# Side-chain edits in a minibinder against a Planctomycetota thioesterase domain

The binder covered a surface where an exposed β-strand edge lies beside an aromatic-rich helix and several loops. The target was a thioesterase domain-containing protein from a Planctomycetota bacterium, and the binder was a 79-residue minibinder. All structures and binding effects described here came from computation, not measurement.

Target sequence: MSGKIYRQTVPIDFGDADIAGILYFPRLFHLCHVSMEGFVKEALGLHYAELLRDRNLGFPTVHTEADWRQPLPYGHDLDVVMTLRKLGRKSIDFRWQFRVAGEDVLRSEARSTTVCVRMDHFKSVSIPDDIREAFQPYLEEGAEE

Starting binder: SEEEKVPVFLTVEVEFADGEKKSAELPAVVRPEDLVSLTSAFVMDRANEKLEDLLKPKQRRFGAGSAPLRLRITITPLD

Predicted complex (target, then binder):
């Protein structure tokens, strides 16, 4: 089934907020990484550290961007939705969408491109077939494979 | 094993809600493991001086206006 999403509801912790009670904007990227590790666990049954250590594979970021359209207020839970914009031969394009839980307003979006590498040489490699198959359901409808 | 720092070129581009755009570019040297986090604290830490300078006037106004409208970070390996 294509168009599957990875969803996680998380609180904004006090340590993540600035003095105005708004998520400190660089912490958005930390939420993206936590979401990605959760996605890896759901799709592959592996902690991301096991990919790095035991499979000798990593997905270093070569590009990331984000938009902050409305504030993410402390004292609320966030719905973090992750999908894949592209699942290429060696690269993966991620999308994260951030909403306050229970609201239908997109407050922030992040997009990252990663490249599959072997960790011992840091050389790019094709995404292994088992990983590709596990990730495929999360590819956005109409996106290229 | 105790290799290897990878020289990279970081490009940081910021757009603010008022339409102002700023950018900074800097060389950095990273360990490969620092890059495997999608939003490595290392990358933000390496860009921090430039990013803080770019954001400083906006950050003095706390609240919703403190974040950029858009931030882009590109990491280019230098071979």
């Amino acid at each position: 089934m294509s168009g599957k999403i990875y969803r996680q509801t998380v609180p904004i912790d006090f340590g993540d907020a600035d003095i105005a009670g708004i998520l400190y904007f660089p912490r958005l990227f930390h939420l993206c990484h936590v979401s990605m590790e959760g996605f890896v666990k759901e799709a592959l049954g592996l902690h991301y550290a096991e990919l790095l250590r035991d499979r000798n594979l990593g997905f270093p970021t070569v590009h990331t961007e984000a938009d902050w359209r409305q504030p993410l207020p402390y004292g609320h839970d966030l719905d973090v939705v992750m999908t894949l914009r592209k699942l290429g031969r060696k690269s993966i394009d991620f999308r994260w969408q951030f909403r306050v839980a229970g609201e239908d307003v997109l407050r922030s979006e992040a997009r990252s491109t990663t490249v599959c590498v072997r960790m011992d040489h840091f050389k790019s490699v094709s995404i292994p077939d088992d990983i590709r198959e596990a990730f495929q359901p999360y590819l956005e409808e109409g996106a290229e494979e | 094993s105790e290799e290897e720092k990878v020289p990279v070129f970081l490009t940081v581009e910021v757009e603010f809600a008022d339409g102002e755009k700023k950018s900074a570019e800097l060389p950095a040297v990273v360990r490969p493991e620092d890059l495997v986090s999608l939003t490595s604290a290392f990358v933000m830490d390496r860009a921090n001086e430039k990013l803080e300078d770019l954001l400083k006037p906006k950050q003095r106004r706390f609240g919703a206006g403190s974040a950029p409208l858009r931030l882009r970070i590109t990491i280019t390996p230098l071979d």

Initially, the binder's third strand (L69 to I75) paired with the target strand running from V62 to W68. Its first helix lay against target Y48, L52, M119 and F122, and the following loop reached target F29 and H33. Each step was compared with the reference, the best design up to that point, beginning with this one.

## Step 1: L71I

The predicted effect of L71I was neutral, and the reference stayed. In the binder's third strand, leucine had packed on target F29 and W68. Isoleucine, which branches closer to the backbone, exchanged F29 for F25 while keeping W68 and the backbone hydrogen bond to target A66. The exchanged contacts may have roughly balanced.

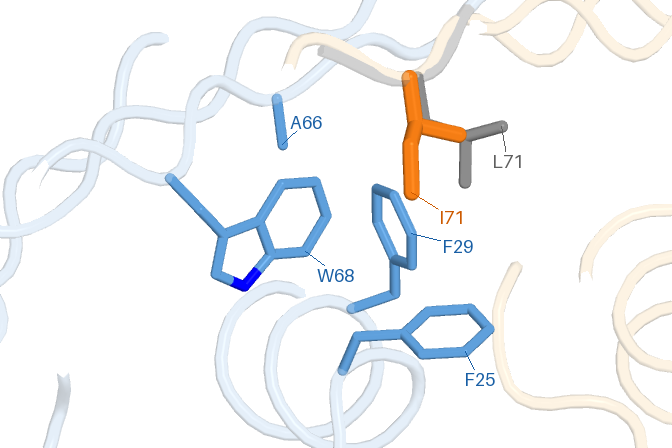
L71I beside target F25, F29, A66 and W68, with the old side chain gray, the new one orange and target residues blue. Here and below, any dashes link polar atoms that lie close in one sampled model; some don't hold up in repeat predictions, and the text doesn't count them.

## Step 2: A41T

A41T was predicted to destabilize the complex and was dropped. Neither residue at this position in the binder's second helix touched the target steadily, so direct contacts did not explain the result. Threonine suits helices less well than alanine, which may have contributed.

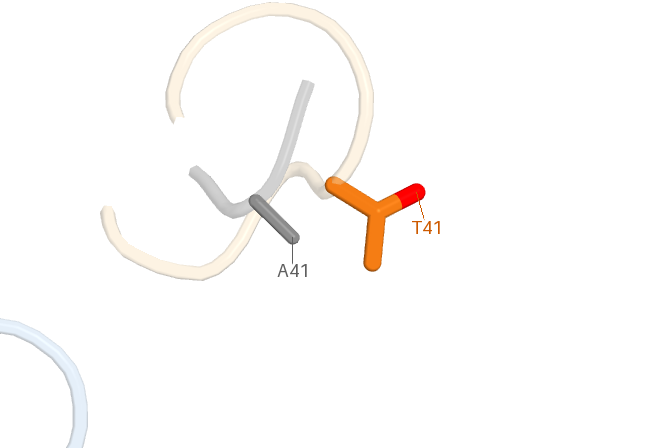
A41T, with no target residue close enough to be drawn.

## Step 3: I73L

With I73L, predicted stability was essentially unchanged, as was the reference. Both isomers, in the binder's third strand, packed on target T64 and paired with its backbone, suggesting tolerance for either shape.

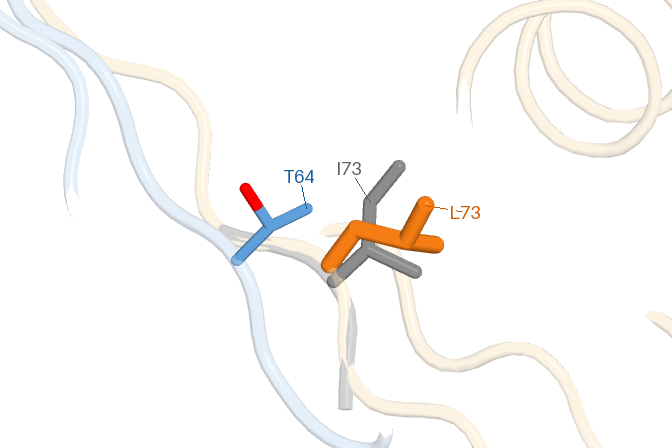
I73L beside target T64.

## Step 4: P32R

P32R had a positive predicted effect and entered the reference. Like proline, arginine in the binder's first helix packed on target F122, and binder I75 gained contact with target T61. Arginine's long side chain can lie along an aromatic ring while offering hydrogen-bond donors, although the contacts alone did not establish the cause.

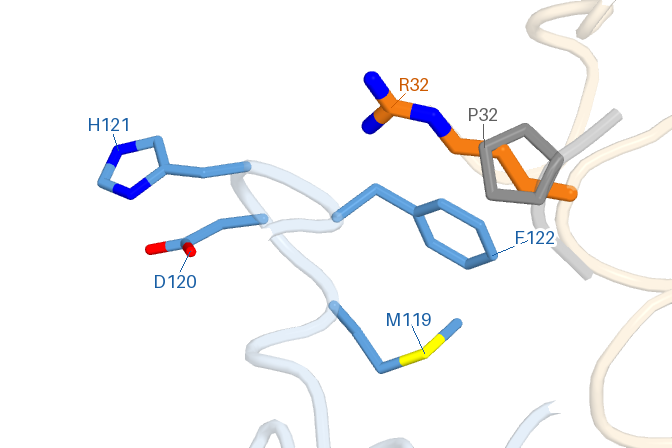
P32R beside target M119, D120, H121 and F122.

## Step 5: M44L and L71I

Together, M44L and L71I were predicted to destabilize the complex, and neither was kept. Position 44, in the binder's second helix, still packed on target F29, while I71 again traded F29 for F25. Binder loop residues A67 and P68 both lost target W68. That loosening may have mattered, but neither edit could be blamed individually.

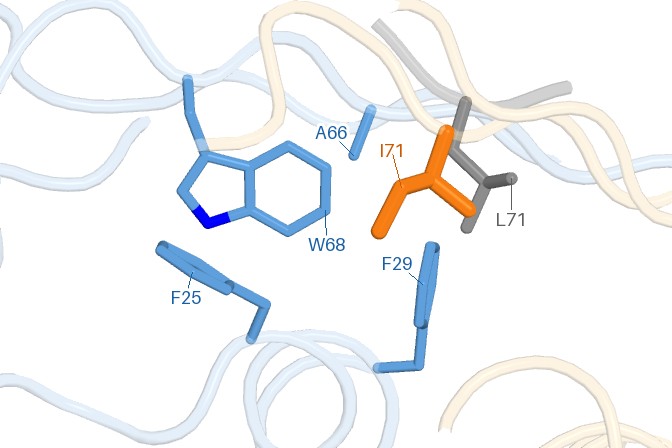
L71I beside target F25, F29, A66 and W68.

## Step 6: V36L and L38M

The pair V36L and L38M was predicted to stabilize the complex and was carried forward. In the binder's first helix, L36 kept the backbone hydrogen bond to target Y48 and the packing on L52, P60 and M119, exchanging F122 for G58.

In the reference, binder loop residue L38 had only grazed target H33, whereas methionine packed against target C32, H33, M36 and W96. Its flexible, unbranched chain plausibly fitted this largely hydrophobic pocket better, though the edits were not tested separately.

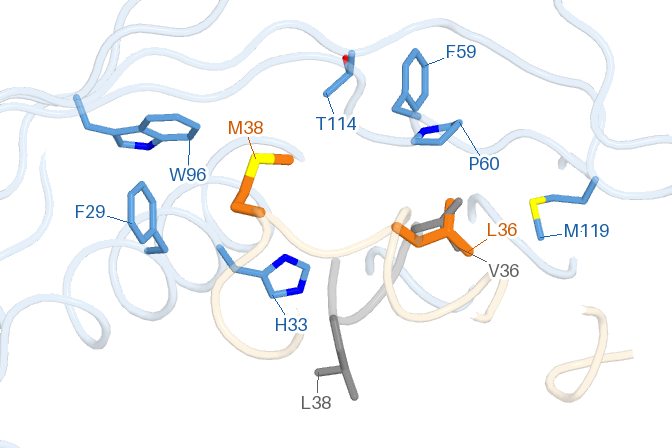
V36L and L38M among target F29, H33, F59, P60, W96, T114 and M119.

## Step 7: L71I

Applied to the new reference, L71I had a strongly negative predicted effect and was rejected. Isoleucine again traded target F29 for F25, but now the backbone bond to target A66 broke and the binder shifted. Hydrogen bonds from binder R32 to target M119 and from binder S37 to target T61 also disappeared. Tolerance of this edit, neutral in step 1, apparently depended on the rest of the interface.

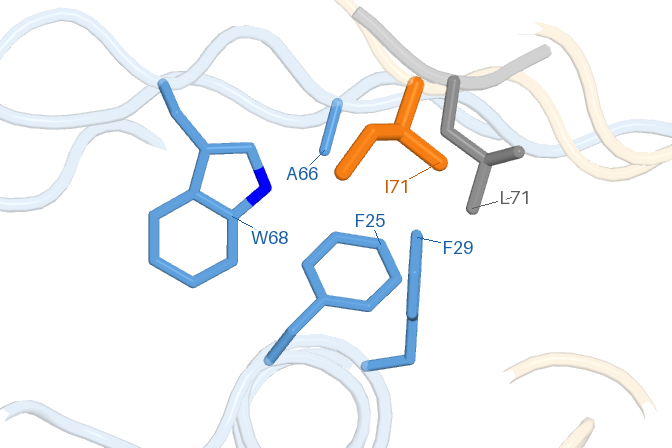
L71I beside target F25, F29, A66 and W68.

## Step 8: L35E and D79L

L35E with D79L was predicted to destabilize the complex greatly, so the reference stood. Binder L35, in the first helix, had packed on target P60 and F122 and paired with the backbone of T61. Glutamate merely brushed F122, and neighbouring binder L36 lost its bond to target Y48. The binder's terminal residue 79 made no steady contact in either form, so a charge on this nonpolar patch was the likelier cause.

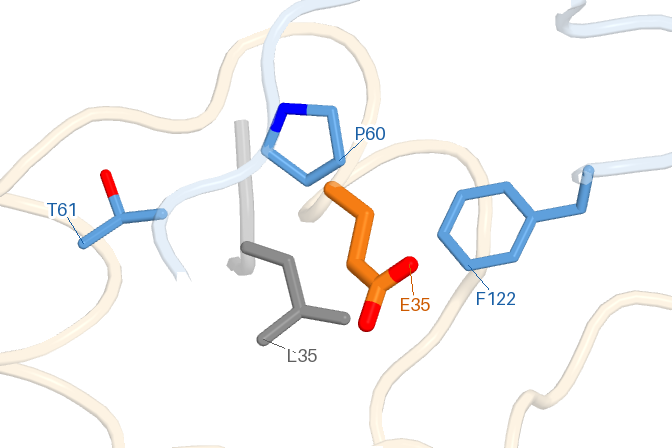
L35E beside target P60, T61 and F122.

## Step 9: S40F and F62P

For S40F with F62P, the predicted effect was positive, and both joined the reference. Binder loop residue S40 had touched only target F29, while phenylalanine also covered target T61 and T64. In another binder loop, F62 had skimmed target D18 and A20, and proline made no steady contact. The wider aromatic packing may have outweighed losses such as the bond from binder S37 to target T61, but proline could also have helped by stiffening its loop.

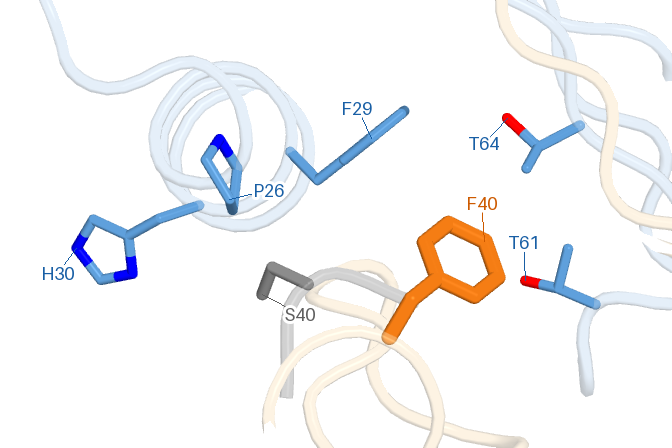
S40F among target P26, F29, H30, T61 and T64.

## Step 10: P68L and T74R

Combining P68L and T74R gave a negative predicted effect, and both were discarded. Leucine preserved the binder loop's packing at position 68 on target F25 and W68, but adjacent binder A67 lost both rings. In the third strand, arginine gave up the hydrogen bond that T74 had made to target H63. Either loss could have contributed.

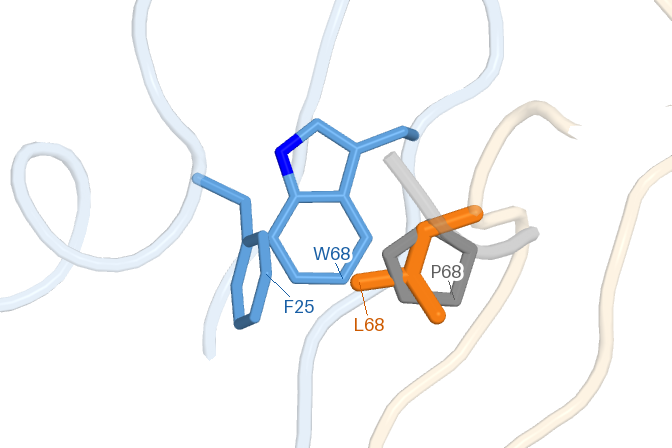
P68L beside target F25 and W68.

## Step 11: R70I and T74V

A large destabilization was predicted for R70I with T74V, leaving the reference in place. In the binder's third strand, R70 had lightly touched target A66, D67 and W68, and isoleucine packed on D67. Valine, lacking threonine's hydroxyl, lost the hydrogen bond to target H63. Both edits placed nonpolar groups against polar target side chains, a plausible mismatch.

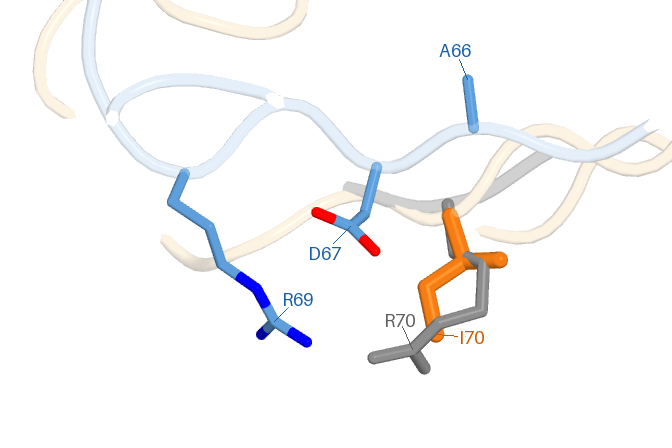
R70I beside target A66, D67 and R69.

## Step 12: L35R and L71N

The predicted effect of L35R with L71N was strongly negative, and the pair was set aside. The variant could not be placed reliably on the target, so its contacts were unknown. Binder L35 had packed on target P60, and binder L71 on target F29 and W68. Polar replacements probably suited these nonpolar surfaces poorly.

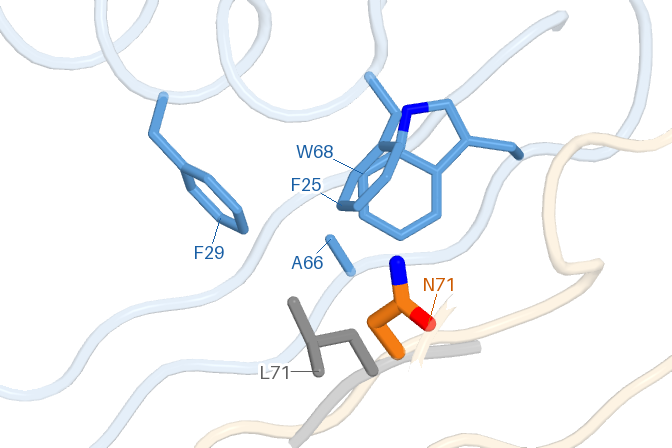
L71N beside target F25, F29, A66 and W68, with the variant laid onto the earlier design's pose.

## Step 13: M44L and L69I

M44L with L69I made no appreciable difference to predicted stability and was not adopted. Binder L44 packed on target P26 and F29 as methionine had, and I69, in the third strand, retained the backbone pairing with target W68. Binder A67 and P68 lost W68, as in step 5, so that loss was not necessarily costly.

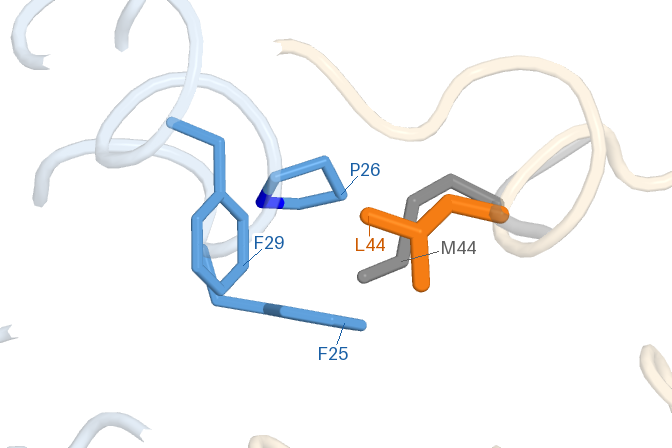
M44L beside target F25, P26 and F29.

## Step 14: R70I

R70I alone was predicted to destabilize the complex severely and was rejected. Isoleucine again packed on target D67 in place of arginine's glancing contacts. Elsewhere, binder V6 lost target F122, R32 lost target M119, and A67 lost target F25. This edit could therefore account for step 11 without T74V. Arginine may have complemented the acidic D67, although it formed no steady salt bridge in the reference and local contacts did not explain so large an effect.

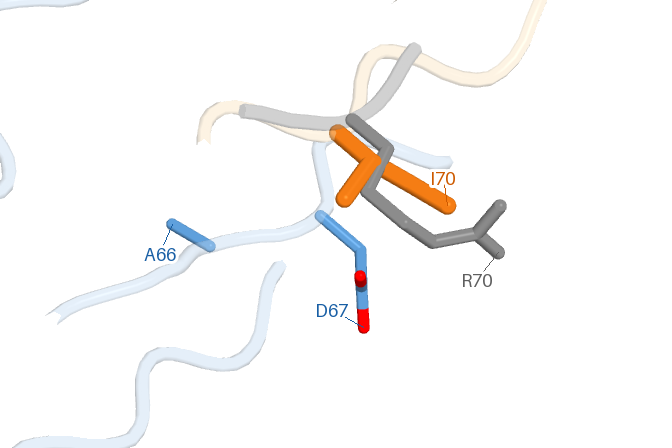
R70I beside target A66 and D67.

## Step 15: A67I and T74S

A67I and T74S together had a negative predicted effect and were not retained. Binder loop residue A67 had packed on target F25 and W68, but isoleucine touched only W68. Serine at binder position 74 kept the hydrogen bond to target H63. The bulkier loop residue may have fitted poorly, though loss of threonine's methyl group could also have mattered.

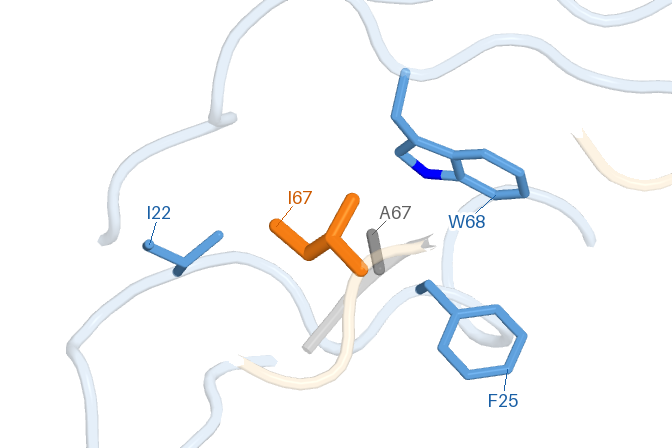
A67I beside target I22, F25 and W68.

## Step 16: L35A and L71K

L35A with L71K was predicted to be strongly destabilizing, and the reference was kept. No dependable binding arrangement emerged. Alanine shortened the binder side chain that had covered target P60, while lysine put a charge where leucine had met target F29 and W68. As in step 12, both positions probably lost useful hydrophobic packing.

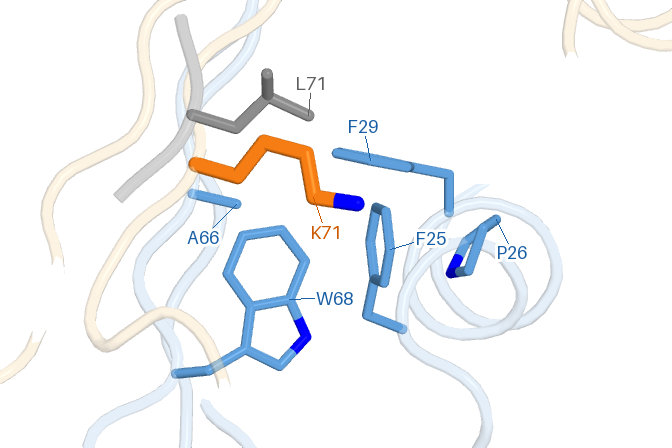
L71K beside target F25, P26, F29, A66 and W68, with the variant laid onto the earlier design's pose.

## Step 17: L71N and R72S

For L71N with R72S, the predicted effect was large and negative, and neither was adopted. Binder N71 kept the backbone bond to target A66, touched F25 and hydrogen-bonded to W68, but lost leucine's packing on F29 and W68. Next along the binder strand, serine lost arginine's salt bridge with target E65 and its packing on H63. The new hydrogen bond apparently could not compensate.

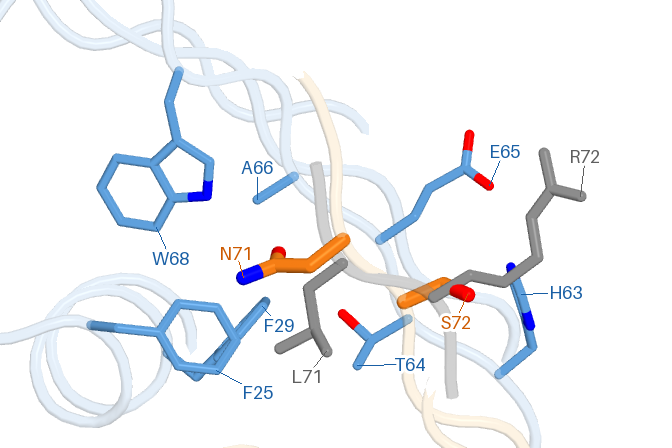
L71N and R72S beside target F25, F29, H63, T64, E65, A66 and W68.

## The final design

The best design came from step 9 and carried P32R, V36L, L38M, S40F and F62P. It was predicted to form a far more stable complex than the starting binder, with a confidently modelled interface.

Final binder: SEEEKVPVFLTVEVEFADGEKKSAELPAVVRREDLLSMTFAFVMDRANEKLEDLLKPKQRRPGAGSAPLRLRITITPLD

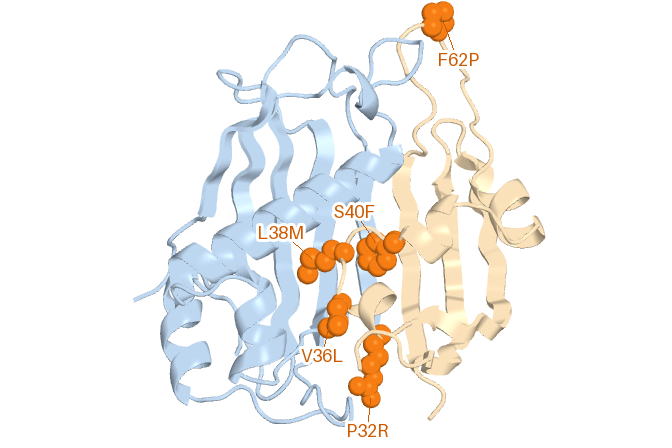
The final complex, with the target pale blue, the binder pale orange and side chains that differ from the start as orange spheres.

## What the predictions favored

The predictions favored a binder strand paired through positions 69, 71, 73 and 75 with target W68, A66, T64 and V62. Leucine at 71 suited target F29 and W68, while 73 accepted leucine or isoleucine. The alternating binder positions favored polar residues: R70 near target D67, R72 against E65 and T74 against H63. Of these, only R70 was tested alone.

Beside the strand, the favored binder used hydrophobic side chains: L35 on target P60, L36 between L52 and M119, M38 against H33, M36, F94 and W96, and F40 across F29, T61 and T64. Binder R32 lay on target F122 and hydrogen-bonded to the M119 backbone, and compact binder A67 and P68 met target F25 and W68.

The predictions argued against isoleucine at binder position 70, against isoleucine at 71 once the interface had changed, and against threonine at 41. From paired edits only, they also disfavored charged or small residues at 35, polar residues at 71, and added bulk at 67 or 68.